Researcher: A loop valine of the target, peptide methionine sulfoxide reductase MsrA, lies against this nanobody. What holds it there?

Target: MKKEAYFAAGCFWGVEYHFQQQEGVLGAISGYMGGVTPHPSYKEVCSGLTGHLETVKVEYDDEVIDFLTLLKLFFEIHDFTQTNGQGPDIGSQYLSAVFYNNEEEKQHCKDTIEMLNAKGYEVATSLISAHNTPFFEAEEYHQDYYFKHNKIPYCHTRKPIF

Starting nanobody: QVQLVESGGGLVQAGGSLRLSCAASGFTFSNNVFGWYRQAPGKQRELVAAINPDGGALYADFVKGRFTISRGNAKNTVYLQMNSLSVEDTAVYYCATVVIDIRGSDGEFYWGQGTQVTVSS

Predicted structure:
Amino acid sequence: MKKEAYFAAGCFWGVEYHFQQQEGVLGAISGYMGGVTPHPSYKEVCSGLTGHLETVKVEYDDEVIDFLTLLKLFFEIHDFTQTNGQGPDIGSQYLSAVFYNNEEEKQHCKDTIEMLNAKGYEVATSLISAHNTPFFEAEEYHQDYYFKHNKIPYCHTRKPIF
Amino acid sequence: QVQLVESGGGLVQAGGSLRLSCAASGFTFSNNVFGWYRQAPGKQRELVAAINPDGGALYADFVKGRFTISRGNAKNTVYLQMNSLSVEDTAVYYCATVVIDIRGSDGEFYWGQGTQVTVSS
């Protein structure tokens, strides 16, 4: 079955890149989510006035890869303890969050955060319901950025933790 | 439980002023972005203004400098000062935010109950 998951872990270029590398991921779409304004532009999001986070919608085949595997990748590609941004990118649009679609996803998030806290991390990731929280696709030039420019993300280096 | 409670609506003559309040409870107020929306009969809800934690504000084009959004963090309240009102401003006004609270309640988009503003000509 085709399913969707929503991850905010800083600059969506790097996040998008990592999810696109995973077998079972059908697509990764960069966008904006979690703010109070409809149909935001990149400029509006970067102003810090909207409350939107840079977010990647991950489309996946649940017969090949599951949400928990995607969630573990999410935590491994960013500093989930940072509270003011992600690495050198400072601003509320770069904060760590998961927008969960249902109770199963929410429970996976809670369990994983509990395990990370038990390992001594101070997890700063927010959990937000995707119910009535629309995802707005970013402009076309933001999509597939690192592939289009033949680069590798510098601030989203995967670090195995699980 | 998260609550957003709007007040300050009423009947006002064209050219008049109203100040709306949105009292927030059940979450950490100071870290949230808030929005005012409005909905006239038979129309879709539309953004009026938004305010971030630092007091930075964004306004819809139709506001044209007539409205001012503000926040009183000590009172957990968001305000909308509306001046030079016209009949086209007649609507139910809603306060909105996205709450991020993982301790027993869902983070999600929350609306208040709304407060009616009616502008007579």
């Amino acid at each position: 079955m085709k399913k969707e998951a929503y991850f905010a872990a800083g600059c969506f270029w790097g996040v998008e890149y990592h999810f696109q590398q995973q077998e079972g991921v059908l697509g990764a779409i960069s966008g904006y989510m979690g703010g109070v304004t409809p149909h935001p532009s990149y400029k509006e999001v970067c102003s810090g006035l909207t409350g939107h986070l840079e977010t990647v919608k991950v489309e996946y085949d649940d017969e090949v890869i599951d949400f928990l595997t995607l969630l573990k990748l999410f935590f491994e590609i960013h500093d989930f303890t940072q509270t003011n941004g992600q690495g050198p990118d400072i601003g509320s649009q770069y904060l760590s969050a998961v927008f969960y679609n249902n109770e199963e996803e929410k429970q996976h998030c809670k369990d994983t955060i509990e395990m990370l806290n038990a390992k001594g991390y101070e997890v700063a990731t927010s959990l937000i319901s995707a119910h009535n929280t629309p995802f707005f696709e970013a402009e076309e030039y933001h999509q597939d950025y690192y592939f289009k420019h033949n680069k590798i993300p510098y601030c989203h280096t995967r670090k195995p933790i699980f | 439980q998260v609550q957003l409670v709007e007040s300050g609506g009423g009947l006002v003559q064209a050219g008049g002023s109203l100040r709306l309040s949105c009292a927030a409870s059940g979450f950490t107020f100071s870290n949230n972005v808030f929005g005012w929306y409005r909905q006239a009969p038979g129309k879709q809800r539309e953004l009026v203004a938004a305010i971030n934690p630092d007091g930075g504000a964004l306004y819809a084009d139709f506001v044209k400098g007539r409205f001012t959004i503000s926040r009183g963090n000590a009172k957990n309240t968001v305000y909308l000062q509306m001046n030079s009102l016209s009949v086209e401003d007649t609507a139910v006004y809603y306060c909105a935010t996205v709450v991020i609270d993982i301790r027993g309640s869902d983070g999600e988009f929350y609306w208040g109950q709304g407060t009616q503003v009616t502008v007579s000509s």

Modeller: That is target Val36. Binder Val33 and Phe109 rest against it, and framework Tyr37 hydrogen-bonds to its backbone. These complexes are computer models, so structures and binding outcomes alike are predicted rather than measured. Numbering is sequential along each chain.

Researcher: Can a nanobody with Thr97Phe out-bind the starting design?

Modeller: No, it is predicted to fall far short. Thr97 in CDR3 only grazes target Val36, and with phenylalanine there is no reliable pose. The ring may be too bulky for this position.

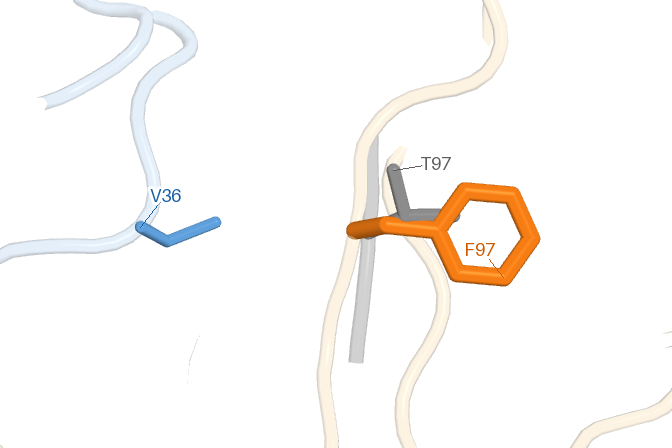
Thr97Phe near target Val36, with the old side chain gray, the new one orange and the target blue. These views use one predicted model apiece and draw its polar contacts as dashes; the discussion ignores those that don't recur across predictions.

Researcher: Rate Thr97Val/Asp106Gly as positive, negative or null for affinity.

Modeller: Positive in the prediction, making it the working design. Val97 still grazes target Val36. Gly106, also in CDR3, gives up a salt bridge to target Lys106 and just brushes that lysine and target Tyr100 and Leu127. Meanwhile, the backbone of binder Ser105 bonds to the lysine, and binder Tyr37 meets target Pro38. Neither mutation can take sole credit here.

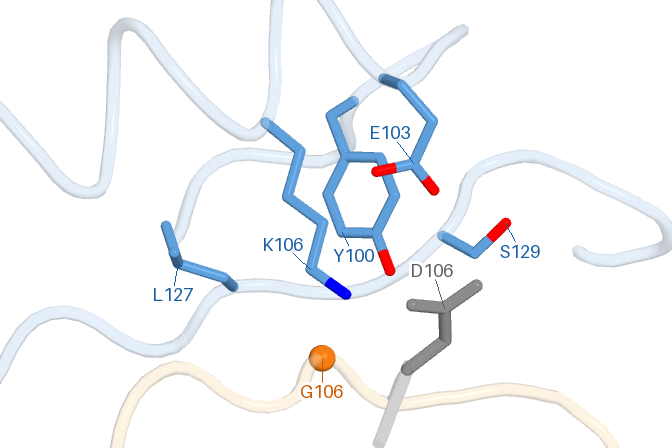
Asp106Gly with target Tyr100, Glu103, Lys106, Leu127 and Ser129.

Researcher: How would binding shift with Phe34Tyr?

Modeller: It is predicted to hardly shift, so Phe34 stays. Either ring at this CDR1 position only skims target Val36. Binder Asn52 and Ile100 gain contacts with target Gly48 and Ser126, respectively, while binder Ser105 loses its hydrogen bond.

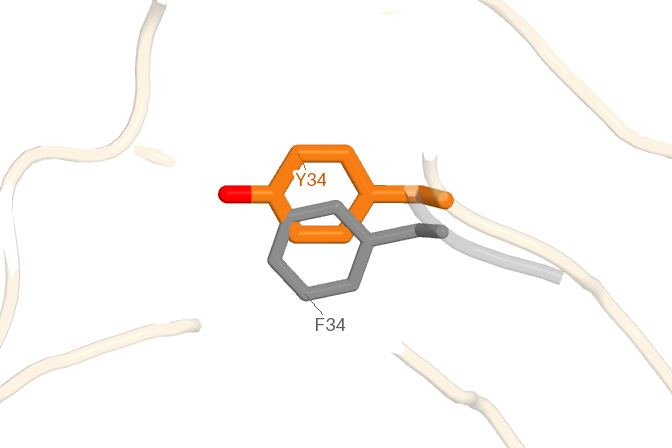
Phe34Tyr, with no target residue close enough to draw.

Researcher: Should I prioritize Val98Met/Gly106Asp?

Modeller: No, predicted binding falls, so both are dropped. Met98 in CDR3 keeps valine's contact with target Gly34 and reaches target Ile128 and Thr133. Asp106 restores the salt bridge, but binder Tyr37 leaves target Pro38 and binder Ser105 loses its bond. Adding a salt bridge and a larger side chain need not improve an interface.

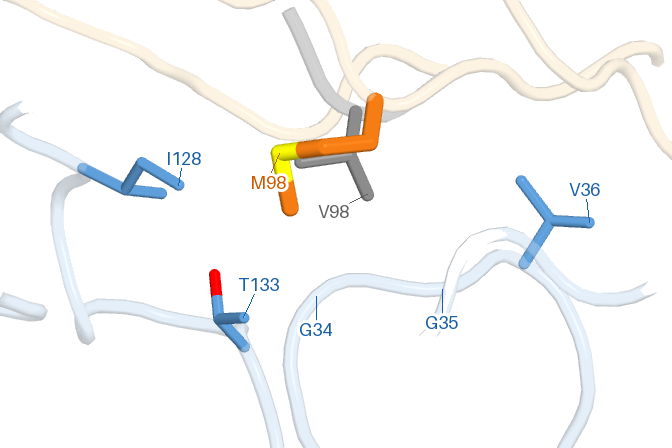
Val98Met with target Gly34, Ile128 and Thr133.

Researcher: Will the target be bound less tightly after Asp101Leu/Phe109Trp?

Modeller: Yes, far less tightly in the prediction. In CDR3, Asp101 has no lasting contact, while Phe109 leans on target Val36. Tryptophan might crowd that spot, but the pose is too uncertain to show which mutation matters.

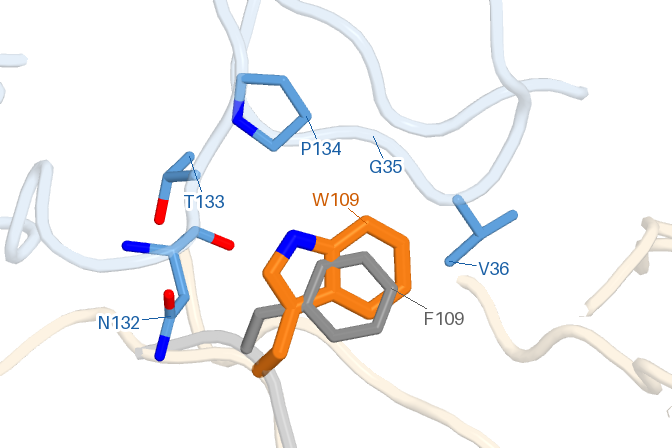
Phe109Trp with target Val36, Asn132 and their neighbours.

Researcher: Can Arg103Gly out-bind the working design?

Modeller: Yes, it is predicted to, and it is carried forward. The CDR3 arginine has no steady partner, whereas glycine's backbone hydrogen-bonds to target Ser126 and the backbone of target Ala124. The backbone of binder Asp101 also bonds to that serine, and binder Ile102 settles against target Thr83 and Ala124. Binder Tyr37, Ser105 and Phe109 lose contacts in exchange. Removing the side chain probably lets the loop lie closer.

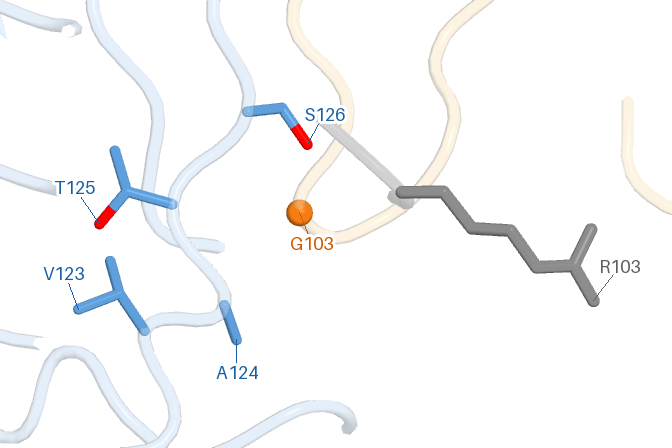
Arg103Gly with target Val123 through Ser126, the old binder laid onto the new pose.

Researcher: Is Gly35Phe positive, negative or null for affinity?

Modeller: Strongly negative, as modelled. Binder Gly35 in CDR1 lightly touches target Val36, and the variant cannot be placed with confidence. There is probably no room for a ring.

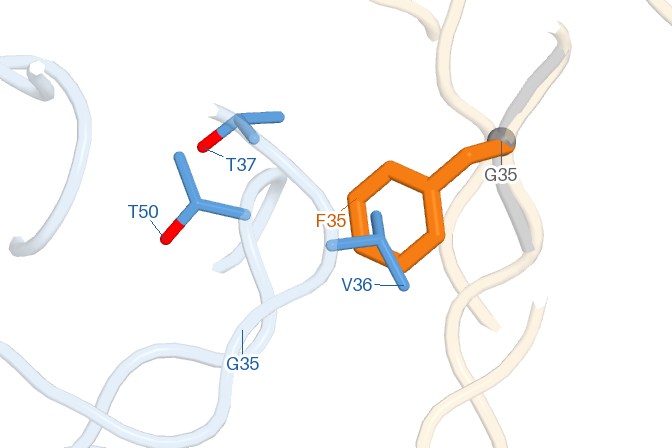
Gly35Phe laid onto the earlier pose, with target Gly35, Val36, Thr37 and Thr50.

Researcher: How would binding shift with Val98Asn/Asp101Glu?

Modeller: It is expected to strengthen, and both join the working design. Asn98 still sits against target Gly34 and adds a hydrogen bond to its backbone, which valine's side chain cannot make. Glu101 keeps the backbone bond to target Ser126, and binder Phe109 now contacts target Val36 and Asn132. The new bond is a plausible cause, though the mutations are not separated.

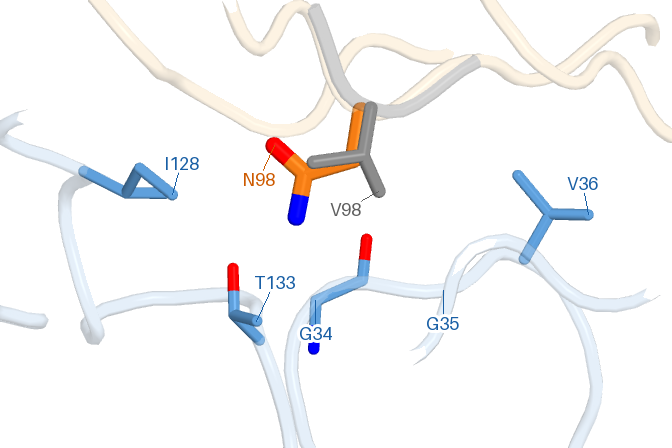
Val98Asn with target Gly34, Val36, Ile128 and Thr133.

Researcher: Should I prioritize Leu58Glu?

Modeller: No, computed binding falls. Both side chains at this framework position lie against target Leu49, but glutamate brings a negative charge near target Glu44, which probably repels it.

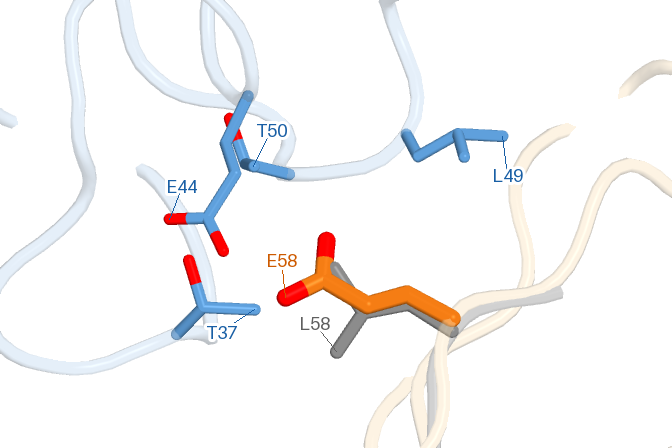
Leu58Glu with target Thr37, Glu44, Leu49 and Thr50.

Researcher: Will the target be held less tightly after Gly107Ser?

Modeller: Yes, according to the prediction. Gly107 in CDR3 pairs backbone to backbone with target Leu127 and Ser129. Serine gains contact with target Ile128 but loses the Leu127 bond, suggesting that even a small side chain disturbs pairing with this strand.

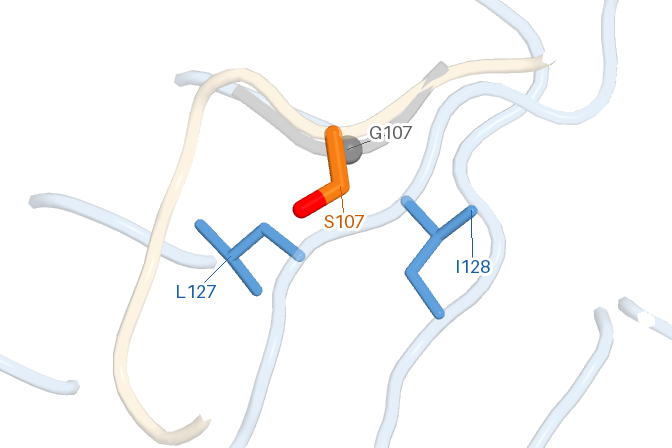
Gly107Ser with target Leu127 and Ile128.

Researcher: Can Phe34Gly/Asn52Tyr out-bind the working design?

Modeller: No, its predicted binding is far weaker, with no dependable pose. Asn52 in CDR2 bonds to the backbone of target Gly48 and touches target Leu49, a fit tyrosine may not reproduce. Binder Phe34 hardly meets the target, but losing its ring could unsettle the nanobody's core.

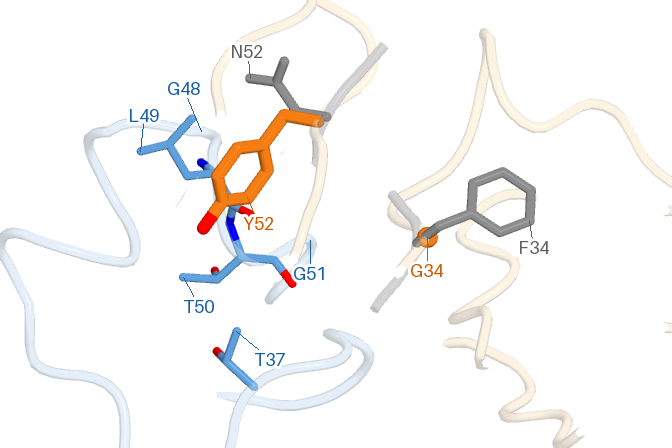
Phe34Gly/Asn52Tyr laid onto the earlier pose, with target Thr37 and Gly48 through Gly51.

Researcher: How do you rate Gly35Ser/Ile102Glu for affinity?

Modeller: Strongly negative in the prediction, and no clear pose emerges. Glutamate puts a charge where nonpolar Ile102 meets target Thr83 and Ala124, while serine adds a polar group near target Val36. Either could be responsible.

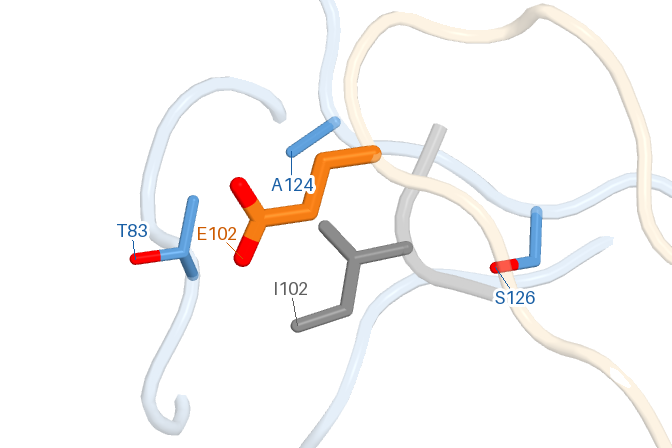
Ile102Glu with target Thr83, Ala124 and Ser126.

Researcher: How would binding shift with Gly104Glu/Phe109Pro?

Modeller: It is expected to weaken greatly. Glu104 in CDR3 forms a salt bridge with target Lys106 but loses glycine's backbone bond to target Leu127. Binder Gly103 switches its bonds to target Thr125 and Leu127, and binder Ile102 leaves target Thr83. Pro109 loses target Val36 and only brushes target Asn132. Both the slipped pairing and the missing ring may contribute.

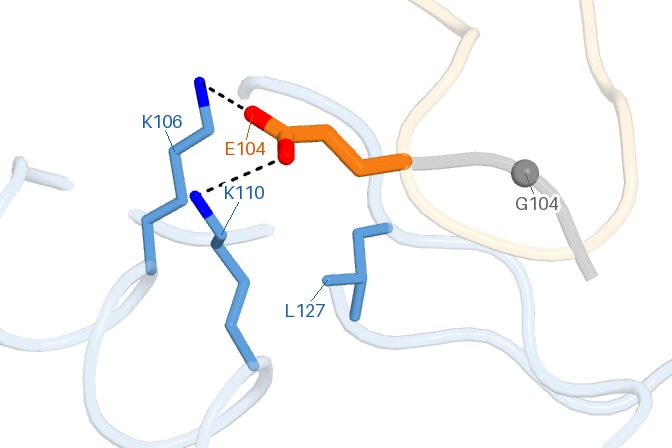
Gly104Glu with target Lys106, Lys110 and Leu127.

Researcher: Should I prioritize Val97Thr?

Modeller: There is no particular reason to; predicted binding is about the same, and Val97 stays. These similarly sized residues both skim target Val36. Binder Val33 and Tyr37 gain packing there, while binder Phe109 loses target Asn132. This reversal suggests that Asp106Gly drives the earlier paired gain, although the surrounding loop now differs.

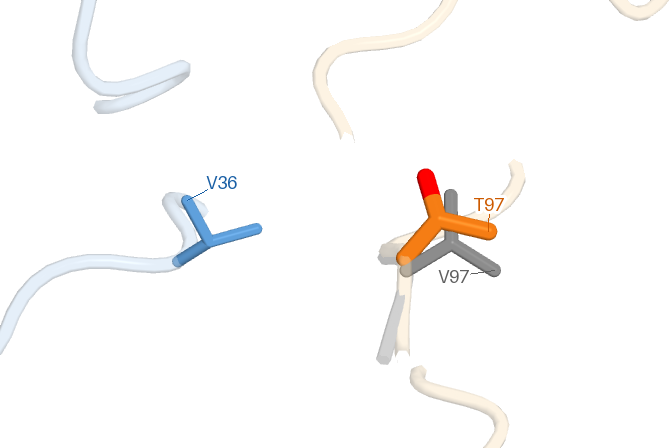
Val97Thr with target Val36.

Researcher: Will the target be bound less tightly after Gly103Leu/Phe109Tyr?

Modeller: Yes, much less tightly as modelled, with no trustworthy pose. Leucine may block the backbone's approach to target Ala124 and Ser126. Tyrosine also adds a hydroxyl to the ring beside target Val36 and Asn132, so the cause stays ambiguous.

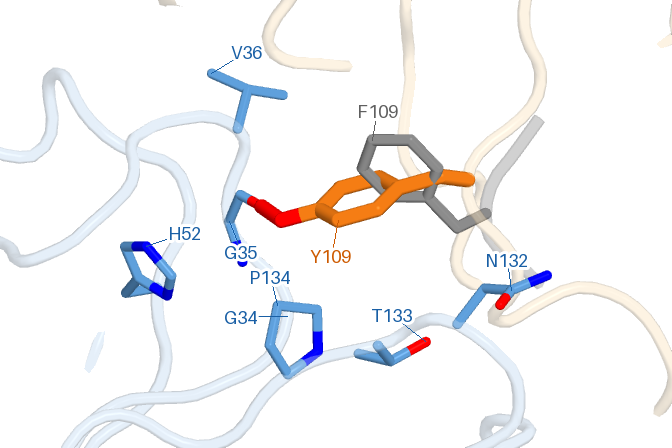
Phe109Tyr with target Val36, His52, Asn132 and their neighbours.

Researcher: Can Gly35Ala/Leu58Tyr out-bind the working design?

Modeller: No, the prediction is roughly a tie, and neither is kept. Ala35 makes fuller contact with target Val36. Tyr58 retains target Leu49, reaches target Thr37 and hydrogen-bonds to target Glu44, while binder Val33 loses target Thr50. The contacts do not explain why these additions bring no gain.

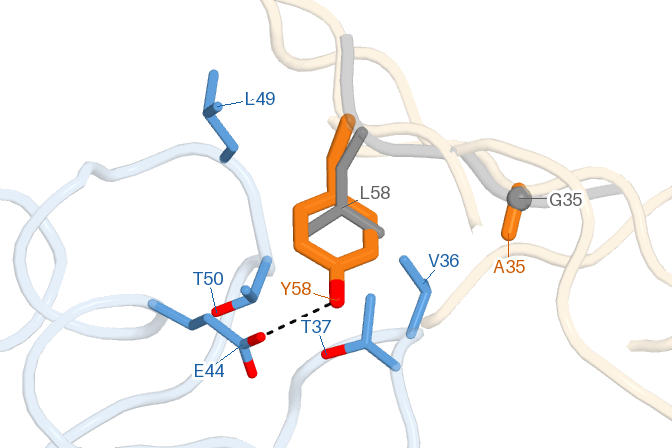
Gly35Ala/Leu58Tyr with target Val36, Thr37, Glu44, Leu49 and Thr50.

Researcher: Rate Glu101Ser/Gly103Ile for affinity.

Modeller: Strongly negative, by prediction. Ser101 preserves the backbone bond to target Ser126, but Ile103 loses glycine's bonds and finds no steady partner. Binder Ile102 leaves target Thr83, and binder Gly104 and Ser105 lose their hold on target Leu127. Bulk at position 103 is the likelier cause, consistent with the arginine and leucine designs.

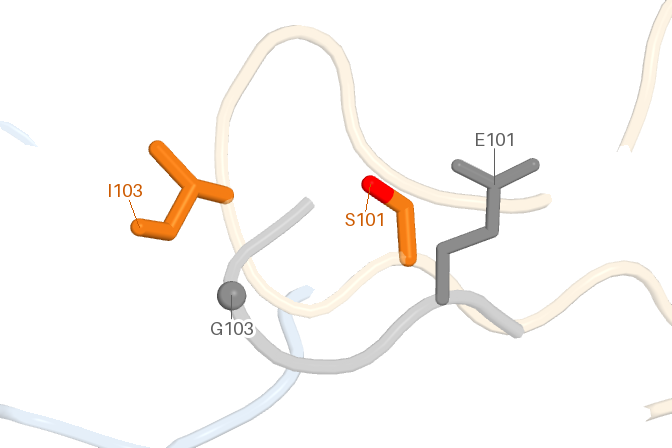
Glu101Ser/Gly103Ile, the old binder laid onto the new pose, with no target residue close enough to draw.

Researcher: Which design is best overall?

Modeller: The one carrying Thr97Val/Val98Asn/Asp101Glu/Arg103Gly/Asp106Gly. It is predicted to bind far better than the start, with a confidently modelled interface.

Its sequence: QVQLVESGGGLVQAGGSLRLSCAASGFTFSNNVFGWYRQAPGKQRELVAAINPDGGALYADFVKGRFTISRGNAKNTVYLQMNSLSVEDTAVYYCAVNVIEIGGSGGEFYWGQGTQVTVSS

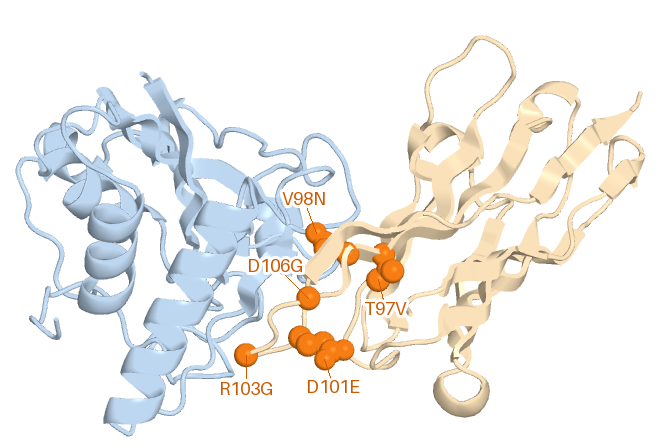
The whole final complex, with the target pale blue, the binder pale orange and side chains that differ from the start as orange spheres.

Researcher: What does this target want from a binder?

Modeller: The predictions favor a CDR3 whose backbone hydrogen-bonds along target Ala124 to Ser129. That means glycine at binder positions 103 and 107, and probably at 104 and 106, with nonpolar Ile102 against target Thr83 and Ala124.

Around target Gly34 to Pro38, the favored design bonds to the backbone through binder Asn98 and Tyr37, and packs with Leu47, Ile100 and Phe109. Along target Gly48 to Gly51, it uses binder Val33, a hydrogen-bonding Asn52 and an uncharged side chain at 58.

The predictions argue against large rings at binder positions 35 and 97, negative charge near target Glu44, and trading backbone hydrogen bonds for a salt bridge to target Lys106.